# A minibinder on the surface of a RusA endonuclease

The surface that concerns us belongs to a RusA family crossover junction endodeoxyribonuclease from Betaproteobacteria. It has three main parts: a helix with a charged end and a leucine-rich end, a strand near the N-terminus, and a neighbouring loop bearing prolines and an isoleucine. Across it lay a 79-residue minibinder.

The target sequence: MILLPYPVSANRYWRTFRNRTVRSAEATKYRKEAQLAFLLAGSKKIDGPVRVAIKFHPRANKDGGASKSRLDIDNVIKVTLDALNGLAYDDDKQVVAVSAELSTPIPCGGLTVTMEAA

The starting binder: QRIEFDRAYARRLLRFTIGVMRAYGKDFLELLDGEDYPEESKEKLRRLIREEENAEELVEEFTEEDFKILFRGMERILA

Predicted complex (target, then binder):
Amino acid sequence: MILLPYPVSANRYWRTFRNRTVRSAEATKYRKEAQLAFLLAGSKKIDGPVRVAIKFHPRANKDGGASKSRLDIDNVIKVTLDALNGLAYDDDKQVVAVSAELSTPIPCGGLTVTMEAA
Amino acid sequence: QRIEFDRAYARRLLRFTIGVMRAYGKDFLELLDGEDYPEESKEKLRRLIREEENAEELVEEFTEEDFKILFRGMERILA
Repeated sequence: MILLPYPVSANRYWRTFRNRTVRSAEATKYRKEAQLAFLLAGSKKIDGPVRVAIKFHPRANKDGGASKSRLDIDNVIKVTLDALNGLAYDDDKQVVAVSAELSTPIPCGGLTVTMEAA
Repeated sequence: QRIEFDRAYARRLLRFTIGVMRAYGKDFLELLDGEDYPEESKEKLRRLIREEENAEELVEEFTEEDFKILFRGMERILA
């Protein structure tokens, strides 16, 4: 299990450069943060089929409720799988199952990600 | 691929953890009391939670192990 910062939206994660889709500077930074979180968690790369479970923690309002101004969960899935690509697994084709669900709000939002060999 | 500890990125992740620490700091302190971590690491983390205004300065003394304890503790609380 690893804890990641609130994801960059897909619209800000990728950009077009010379007719190619490339990672933005924000995406590159998010991936470096994911690398450190992976190290700090003591996680190891999986060499075979992978199951990924994502808990999406919305930002908490001052009253403790979940912010309604949040990313769509499909947006979160796309960014999360890319941030872990080349880190938790060598190729995202190794991912044979993915789930994502809203979870408990936290002050800055974030993700908890569980990865296991399938 | 070998991932190396990077203090600059660890400090950036601090902003994320400060928010969690404010919301769940009491639970984290209880977790530390129940774990067999080095007492020096526990004291650093207790100060980080209690002395929020000094967080940037305190983190300068954090080892890689101190960051691991912090993040793994927050993961357990949010699980």

The binder's first helix ran from the target helix, over Leu3, Leu4 and Pro5, to Ile106 and Pro107 in the target loop. Its fourth helix covered the target's Leu40, Ala41 and N-terminus, while its own N-terminal loop rested mainly against the target helix.

All structures and effects on binding described here were computed, and none was measured. Each variant was made from the best design so far, the current lead, and compared with it.

## The first helix and its neighbours

Let us begin with Y9L+L13E+K68N+R72P. In the binder's first helix, Tyr9 had rested on target Lys32, and Leu13 on target Pro5, Glu33 and Leu36. In its fourth, Lys68 had touched target Leu40, while Arg72 had hydrogen-bonded to that leucine's backbone and touched target Ala41. The combination was predicted to be harmful, and no reliable bound structure emerged. A carboxylate in largely nonpolar surroundings and a proline within a helix were both plausible causes.

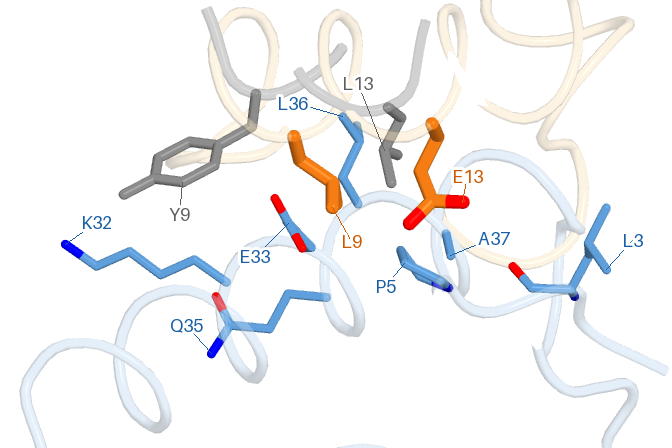
L13E and Y9L laid onto the earlier pose, with old side chains in gray, new ones in orange, and target residues including Pro5, Lys32, Glu33 and Leu36 in blue. These views use one predicted model apiece and draw its polar contacts as dashes; a bond that most other predictions lack is treated as absent in the text.

Y24F removed a hydroxyl at the far end of the first helix, where Tyr24 had only grazed target Thr104, Pro105 and Ile106. It was predicted to be neutral and was not kept. The phenylalanine found no lasting partner on the target, suggesting that this peripheral hydroxyl contributed little.

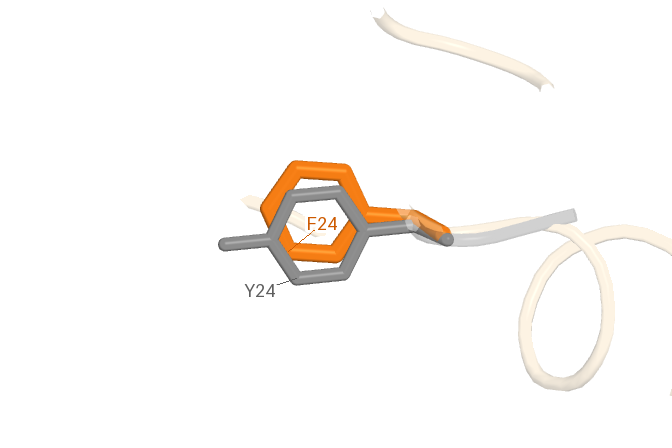
Y24F, with the old binder laid onto the new pose and no target residue near enough to draw.

With L13M, the binder leucine against target Pro5, Glu33 and Leu36 became a longer, unbranched residue. This substitution was predicted to be deleterious. The binder could not be placed with confidence, so contacts offered no explanation. Perhaps a flexible methionine filled the space less well; hydrophobicity alone was apparently not enough.

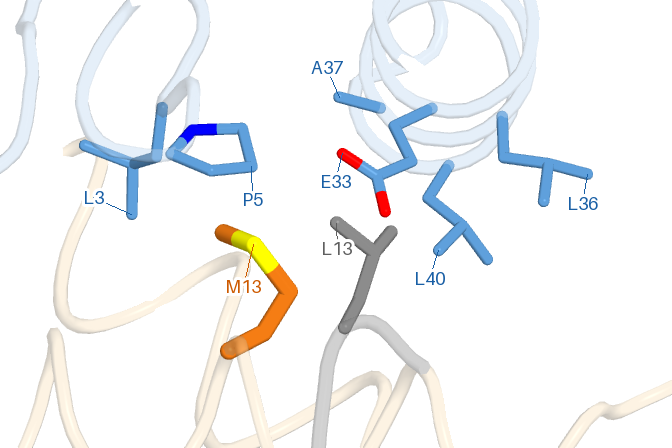
L13M beside target Pro5, Glu33, Leu36 and Leu40.

Now consider L13K+E64A+F67L+R72M. Besides that same leucine, it replaced three fourth-helix residues: Glu64, which had brushed target Leu39 and Leu40, Phe67, which had leaned on Leu40, and Arg72, with its bond to the Leu40 backbone. The variant was predicted to be harmful, and its position on the target was uncertain. Burying a lysine may have been costly, as may thinning the cover over target Leu40.

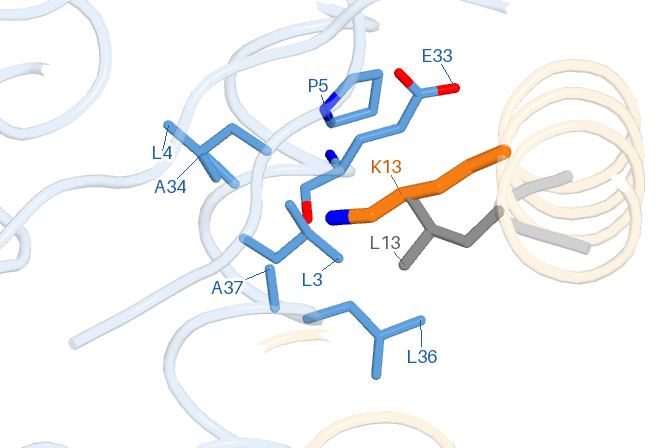
L13K laid onto the earlier pose, near target Pro5, Glu33 and Leu36.

F5Y+F16E+Y24S+F71V altered four of the binder's aromatic residues. Phe5 in the opening loop and Phe71 in the fourth helix had both met target Leu40. In the first helix, Phe16 had covered target Leu3, Leu4 and Pro5, and Tyr24 had skimmed the target loop. Together the substitutions were predicted to be deleterious, and they left no dependable pose. One suspect was the glutamate, which would face a nonpolar stretch of the target.

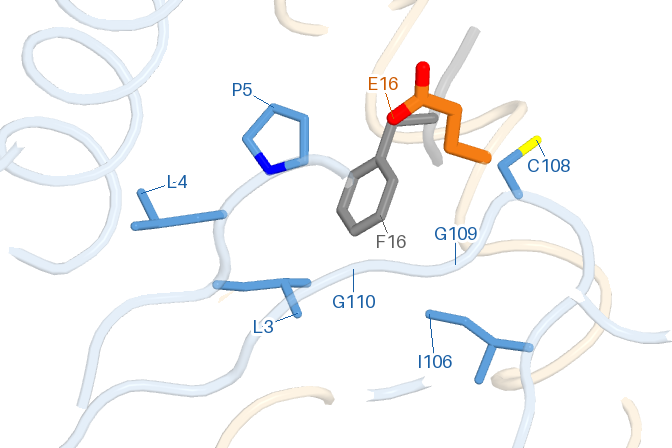
F16E with target Leu3, Leu4, Pro5 and Ile106.

## Facing the target helix and its flanks

Y9F kept the binder ring that had lain against target Lys32 and removed only its hydroxyl. That was predicted to be harmful, so the starting design remained the current lead. Without a trustworthy structure the reason stayed open, although a large, wholly nonpolar ring might suit the charged end of the target helix poorly.

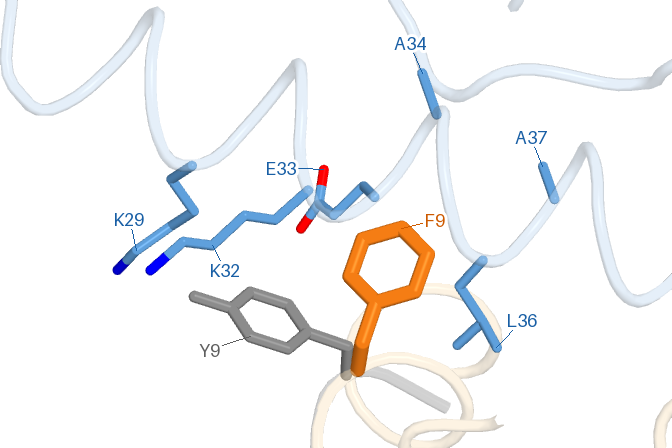
Y9F laid onto the earlier pose, near target Lys29, Lys32, Glu33 and Leu36.

Y9A+F71H removed the ring beside target Lys32 altogether and exchanged the phenyl group on target Leu40 for an imidazole. The pair was predicted to be beneficial and became the current lead. Binder Ala9 now touched target Leu36, and His71 nestled among target Leu3, Ala37, Leu40 and Ala41. Elsewhere, binder Phe16 reached target Gly109, while Glu75 left target Ile2. Smaller side chains may have let the helices settle more snugly, but neither substitution was tested alone.

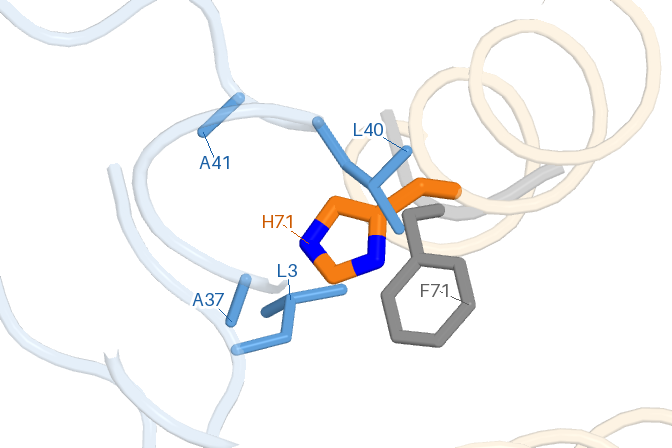
F71H among target Leu3, Ala37, Leu40 and Ala41.

On this background came A9F+R12W+F16V+G19V, all in the first helix. Ala9 had touched target Leu36, and Arg12 had lain beside target Lys29 while forming a salt bridge with Glu33. Phe16 had spanned the target's strand and loop, and Gly19 had just reached target Pro107. The set was predicted to be strongly deleterious, with no credible bound arrangement. Losing the salt bridge, shrinking Phe16 and crowding two small positions could each have contributed.

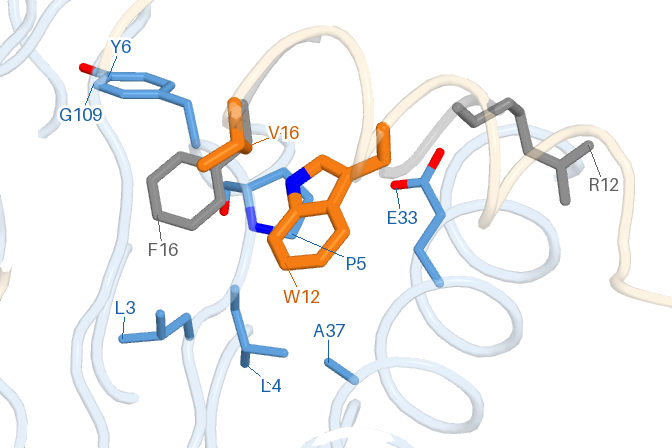
R12W and F16V laid onto the earlier pose, with target Leu3, Pro5, Glu33 and Gly109.

## The fourth helix and the rim

In D6F+E75K, the binder's loop residue Asp6 had made glancing contact with target Leu36, while Glu75 in the fourth helix had touched target Met1 and hydrogen-bonded to its backbone. Replacing both was predicted to be very harmful, and the complex was no longer well defined. A glutamate can complement a positively charged N-terminus, whereas a lysine might be repelled, though the new phenylalanine could also have mattered.

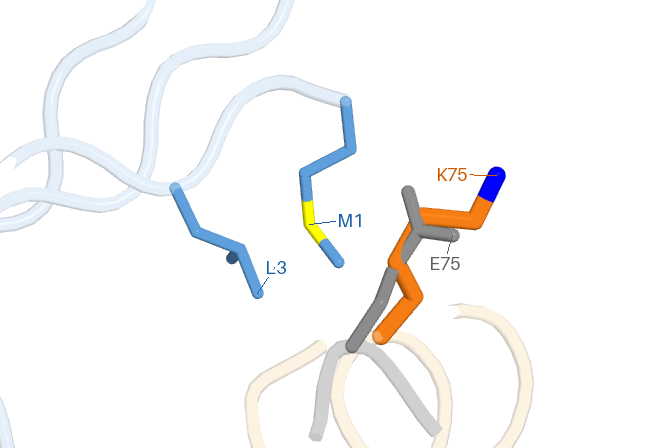
E75K next to target Met1 and Leu3.

D6E+A23E+K68R+H71S was spread across the binder. Asp6 had been at the fringe of target Leu36, Ala23 on target Pro107, Lys68 on target Leu40, and His71 between the target's helix and strand. This variant was predicted to be highly deleterious. No convincing pose was found. Serine may have left the histidine's niche empty, and glutamate would seem a poor partner for the target proline.

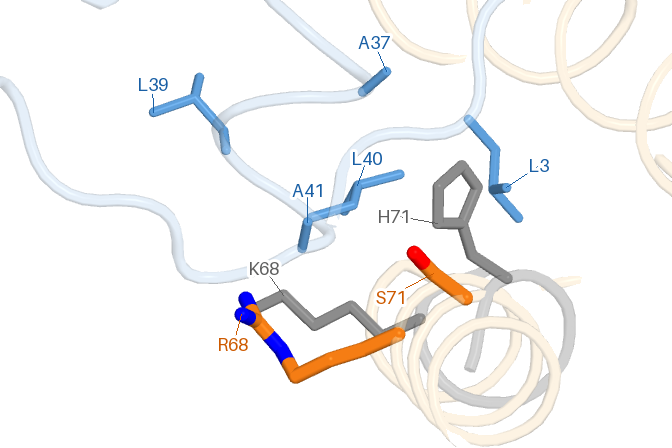
H71S and K68R near target Leu3, Ala37, Leu40 and Ala41.

E4D+L13E+G19E+H71Q changed two marginal binder residues, Glu4 near target Leu39 and Gly19 near target Pro107. It also replaced Leu13, by then on target Pro5, Leu36 and Ala37, and His71 in its niche beside target Leu40. The result was predicted to be severely harmful, with no settled placement. It fitted the idea that position 13 disfavoured charge, although charge was never introduced there in isolation.

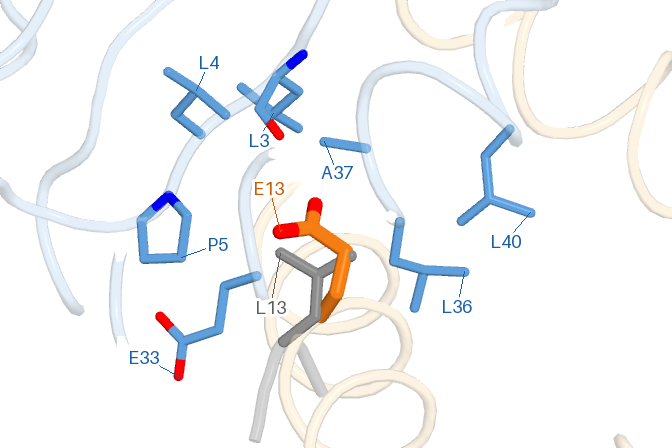
L13E surrounded by target Leu3, Pro5, Glu33, Leu36 and Ala37.

What about A23V, which enlarged the binder alanine on target Pro107? It was predicted to be harmless but no real gain, and the current lead stood. Valine only brushed target Ile106 and Pro107. Binder Arg22 picked up Pro107 and His71 bonded to the target Met1 backbone, while Phe16 slipped off target Pro5, so gains and losses may have cancelled.

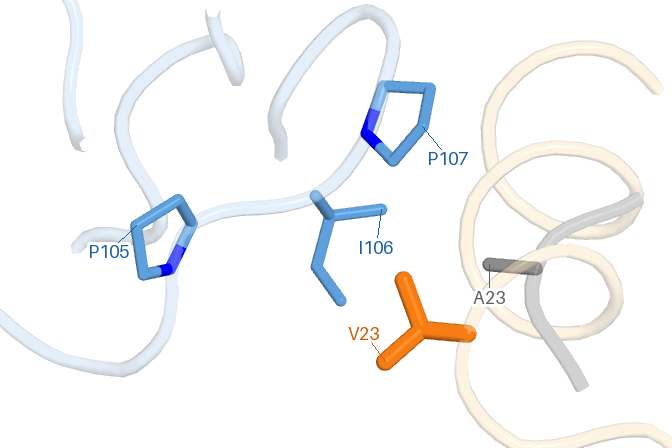
A23V beside target Pro105, Ile106 and Pro107.

M74Q+L78Q put two amides near the end of the fourth helix, where Leu78 had rested on target Leu3 and Met74 had lightly touched it. The pair was predicted to be deleterious. Binder Gln74 took up contact with Leu3, and Gln78 lay against target Met1. Contact thus survived, but polar amides probably made poorer partners for these greasy side chains.

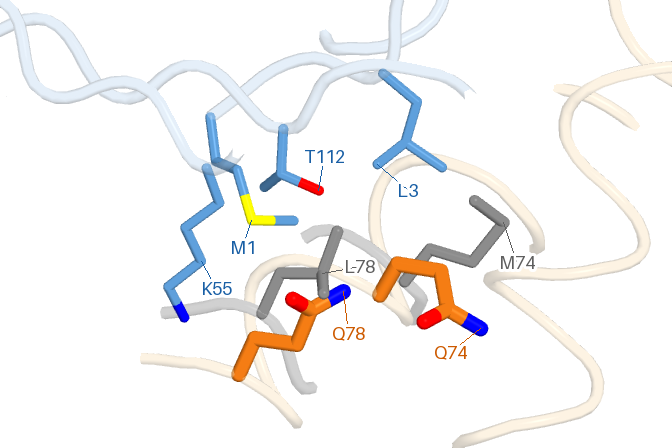
M74Q and L78Q near target Met1 and Leu3, with the old binder laid onto the new pose.

## Between the target's strand and helix

L13W placed an indole where the binder leucine had met target Pro5, Leu36 and Ala37. This single substitution was predicted to be strongly beneficial, and it joined Ala9 and His71 in the current lead. Trp13 kept target Pro5 and Leu36, extended to Leu40, and hydrogen-bonded to the backbone of Leu3. Binder Phe5, Ala9 and Ala10 gained contacts with target Leu39, Lys32 and Leu36, respectively, while Phe16 lost target Gly109. A broad, rigid ring probably bridged strand and helix better than leucine or methionine, with its NH available to the target backbone.

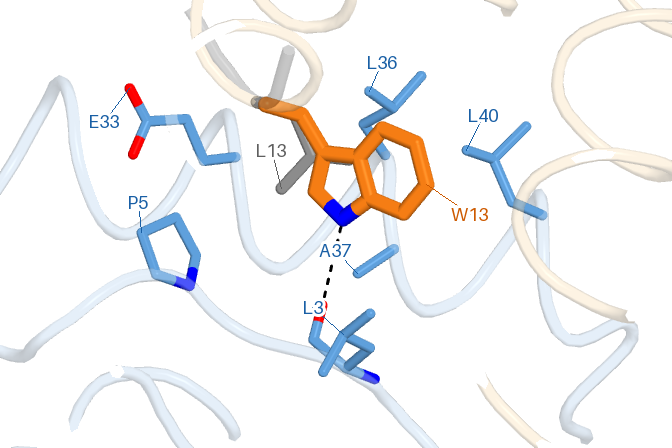
L13W among target Leu3, Pro5, Leu36 and Leu40.

W13Y+E75A exchanged that bridging indole for a phenol and removed the binder carboxylate that had bonded to target Met1. This was predicted to be harmful. Tyr13 retained target Leu36, Leu40 and the bond to Leu3, but not Pro5, and Ala75 touched Met1 without a hydrogen bond. Binder Ala9 and Arg12 lost packing at the charged end of the target helix, although Leu78 and Ala79 gained target Ile106 and Met1. Either the smaller ring or the missing carboxylate might have been responsible.

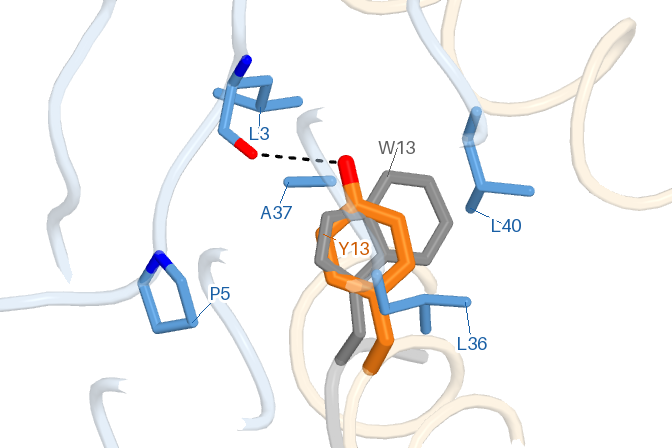
W13Y with target Leu3, Pro5, Leu36 and Leu40.

W13Y+V20I+Y37W+E53D combined the same ring exchange with enlargement of binder Val20, which had sat on target Ile106. Tyr37 and Glu53, in binder loops, had made no persistent contact with the target. The variant was predicted to be helpful and became the current lead. Tyr13 lay on target Leu36 and Leu40 without the bond to Leu3, Ile20 stayed on target Ile106, and both loop residues remained off the interface. Binder Ala23 gained target Pro107 and His71 bonded to the target Met1 backbone, while Ala9 lost target Lys32 and Arg12 approached the like-charged target Lys29. These contacts did not single out a cause. Tyrosine was evidently tolerated here, however, which cast suspicion on E75A in the preceding variant.

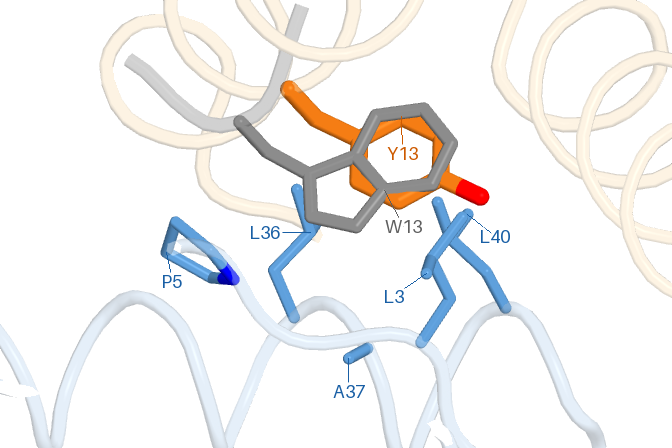
W13Y in this variant, beside target Leu3, Pro5, Leu36, Ala37 and Leu40.

## The interface as a whole

That variant was the best overall. Relative to the start it carried Y9A+L13Y+V20I+Y37W+E53D+F71H, a set predicted to be highly beneficial, and its interface was modelled with confidence.

Its sequence: QRIEFDRAAARRYLRFTIGIMRAYGKDFLELLDGEDWPEESKEKLRRLIREEDNAEELVEEFTEEDFKILHRGMERILA

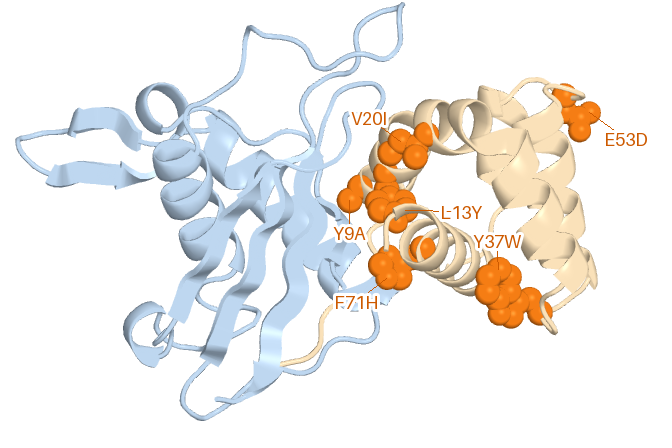
The final complex, with the target in pale blue, the binder in pale orange, and side chains that differ from the start as orange spheres.

So what did this target want? Most clearly, the predictions favored a large aromatic residue at binder position 13, over target Leu36 and Leu40. Tryptophan had direct support, and tyrosine served in the best design, where the backbone hydrogen bond was absent. They also favored alanine at 9 together with histidine at 71, both against the target helix.

Around this centre, the best design kept nonpolar cover: Ile3, Phe5 and Phe67 on the target helix, Phe16, Met74 and Leu78 on the target strand, and Ile20 and Ala23 on the target loop. Its charged anchors were Arg12, paired with target Glu33, and Glu75, bonded to the target Met1 backbone. Support for these residues came mostly from modelled contacts and combined substitutions, so it was less direct.

The predictions argued against methionine at 13 and phenylalanine at 9, each tested alone. More tentatively, they disfavored charge at 13, loss of the ring at 16 or 71, loss of the acid at 75, and polar replacements at 74 and 78. In short, they favored well-fitted rings and aliphatic side chains over the target's leucines, with complementary charges at the edges.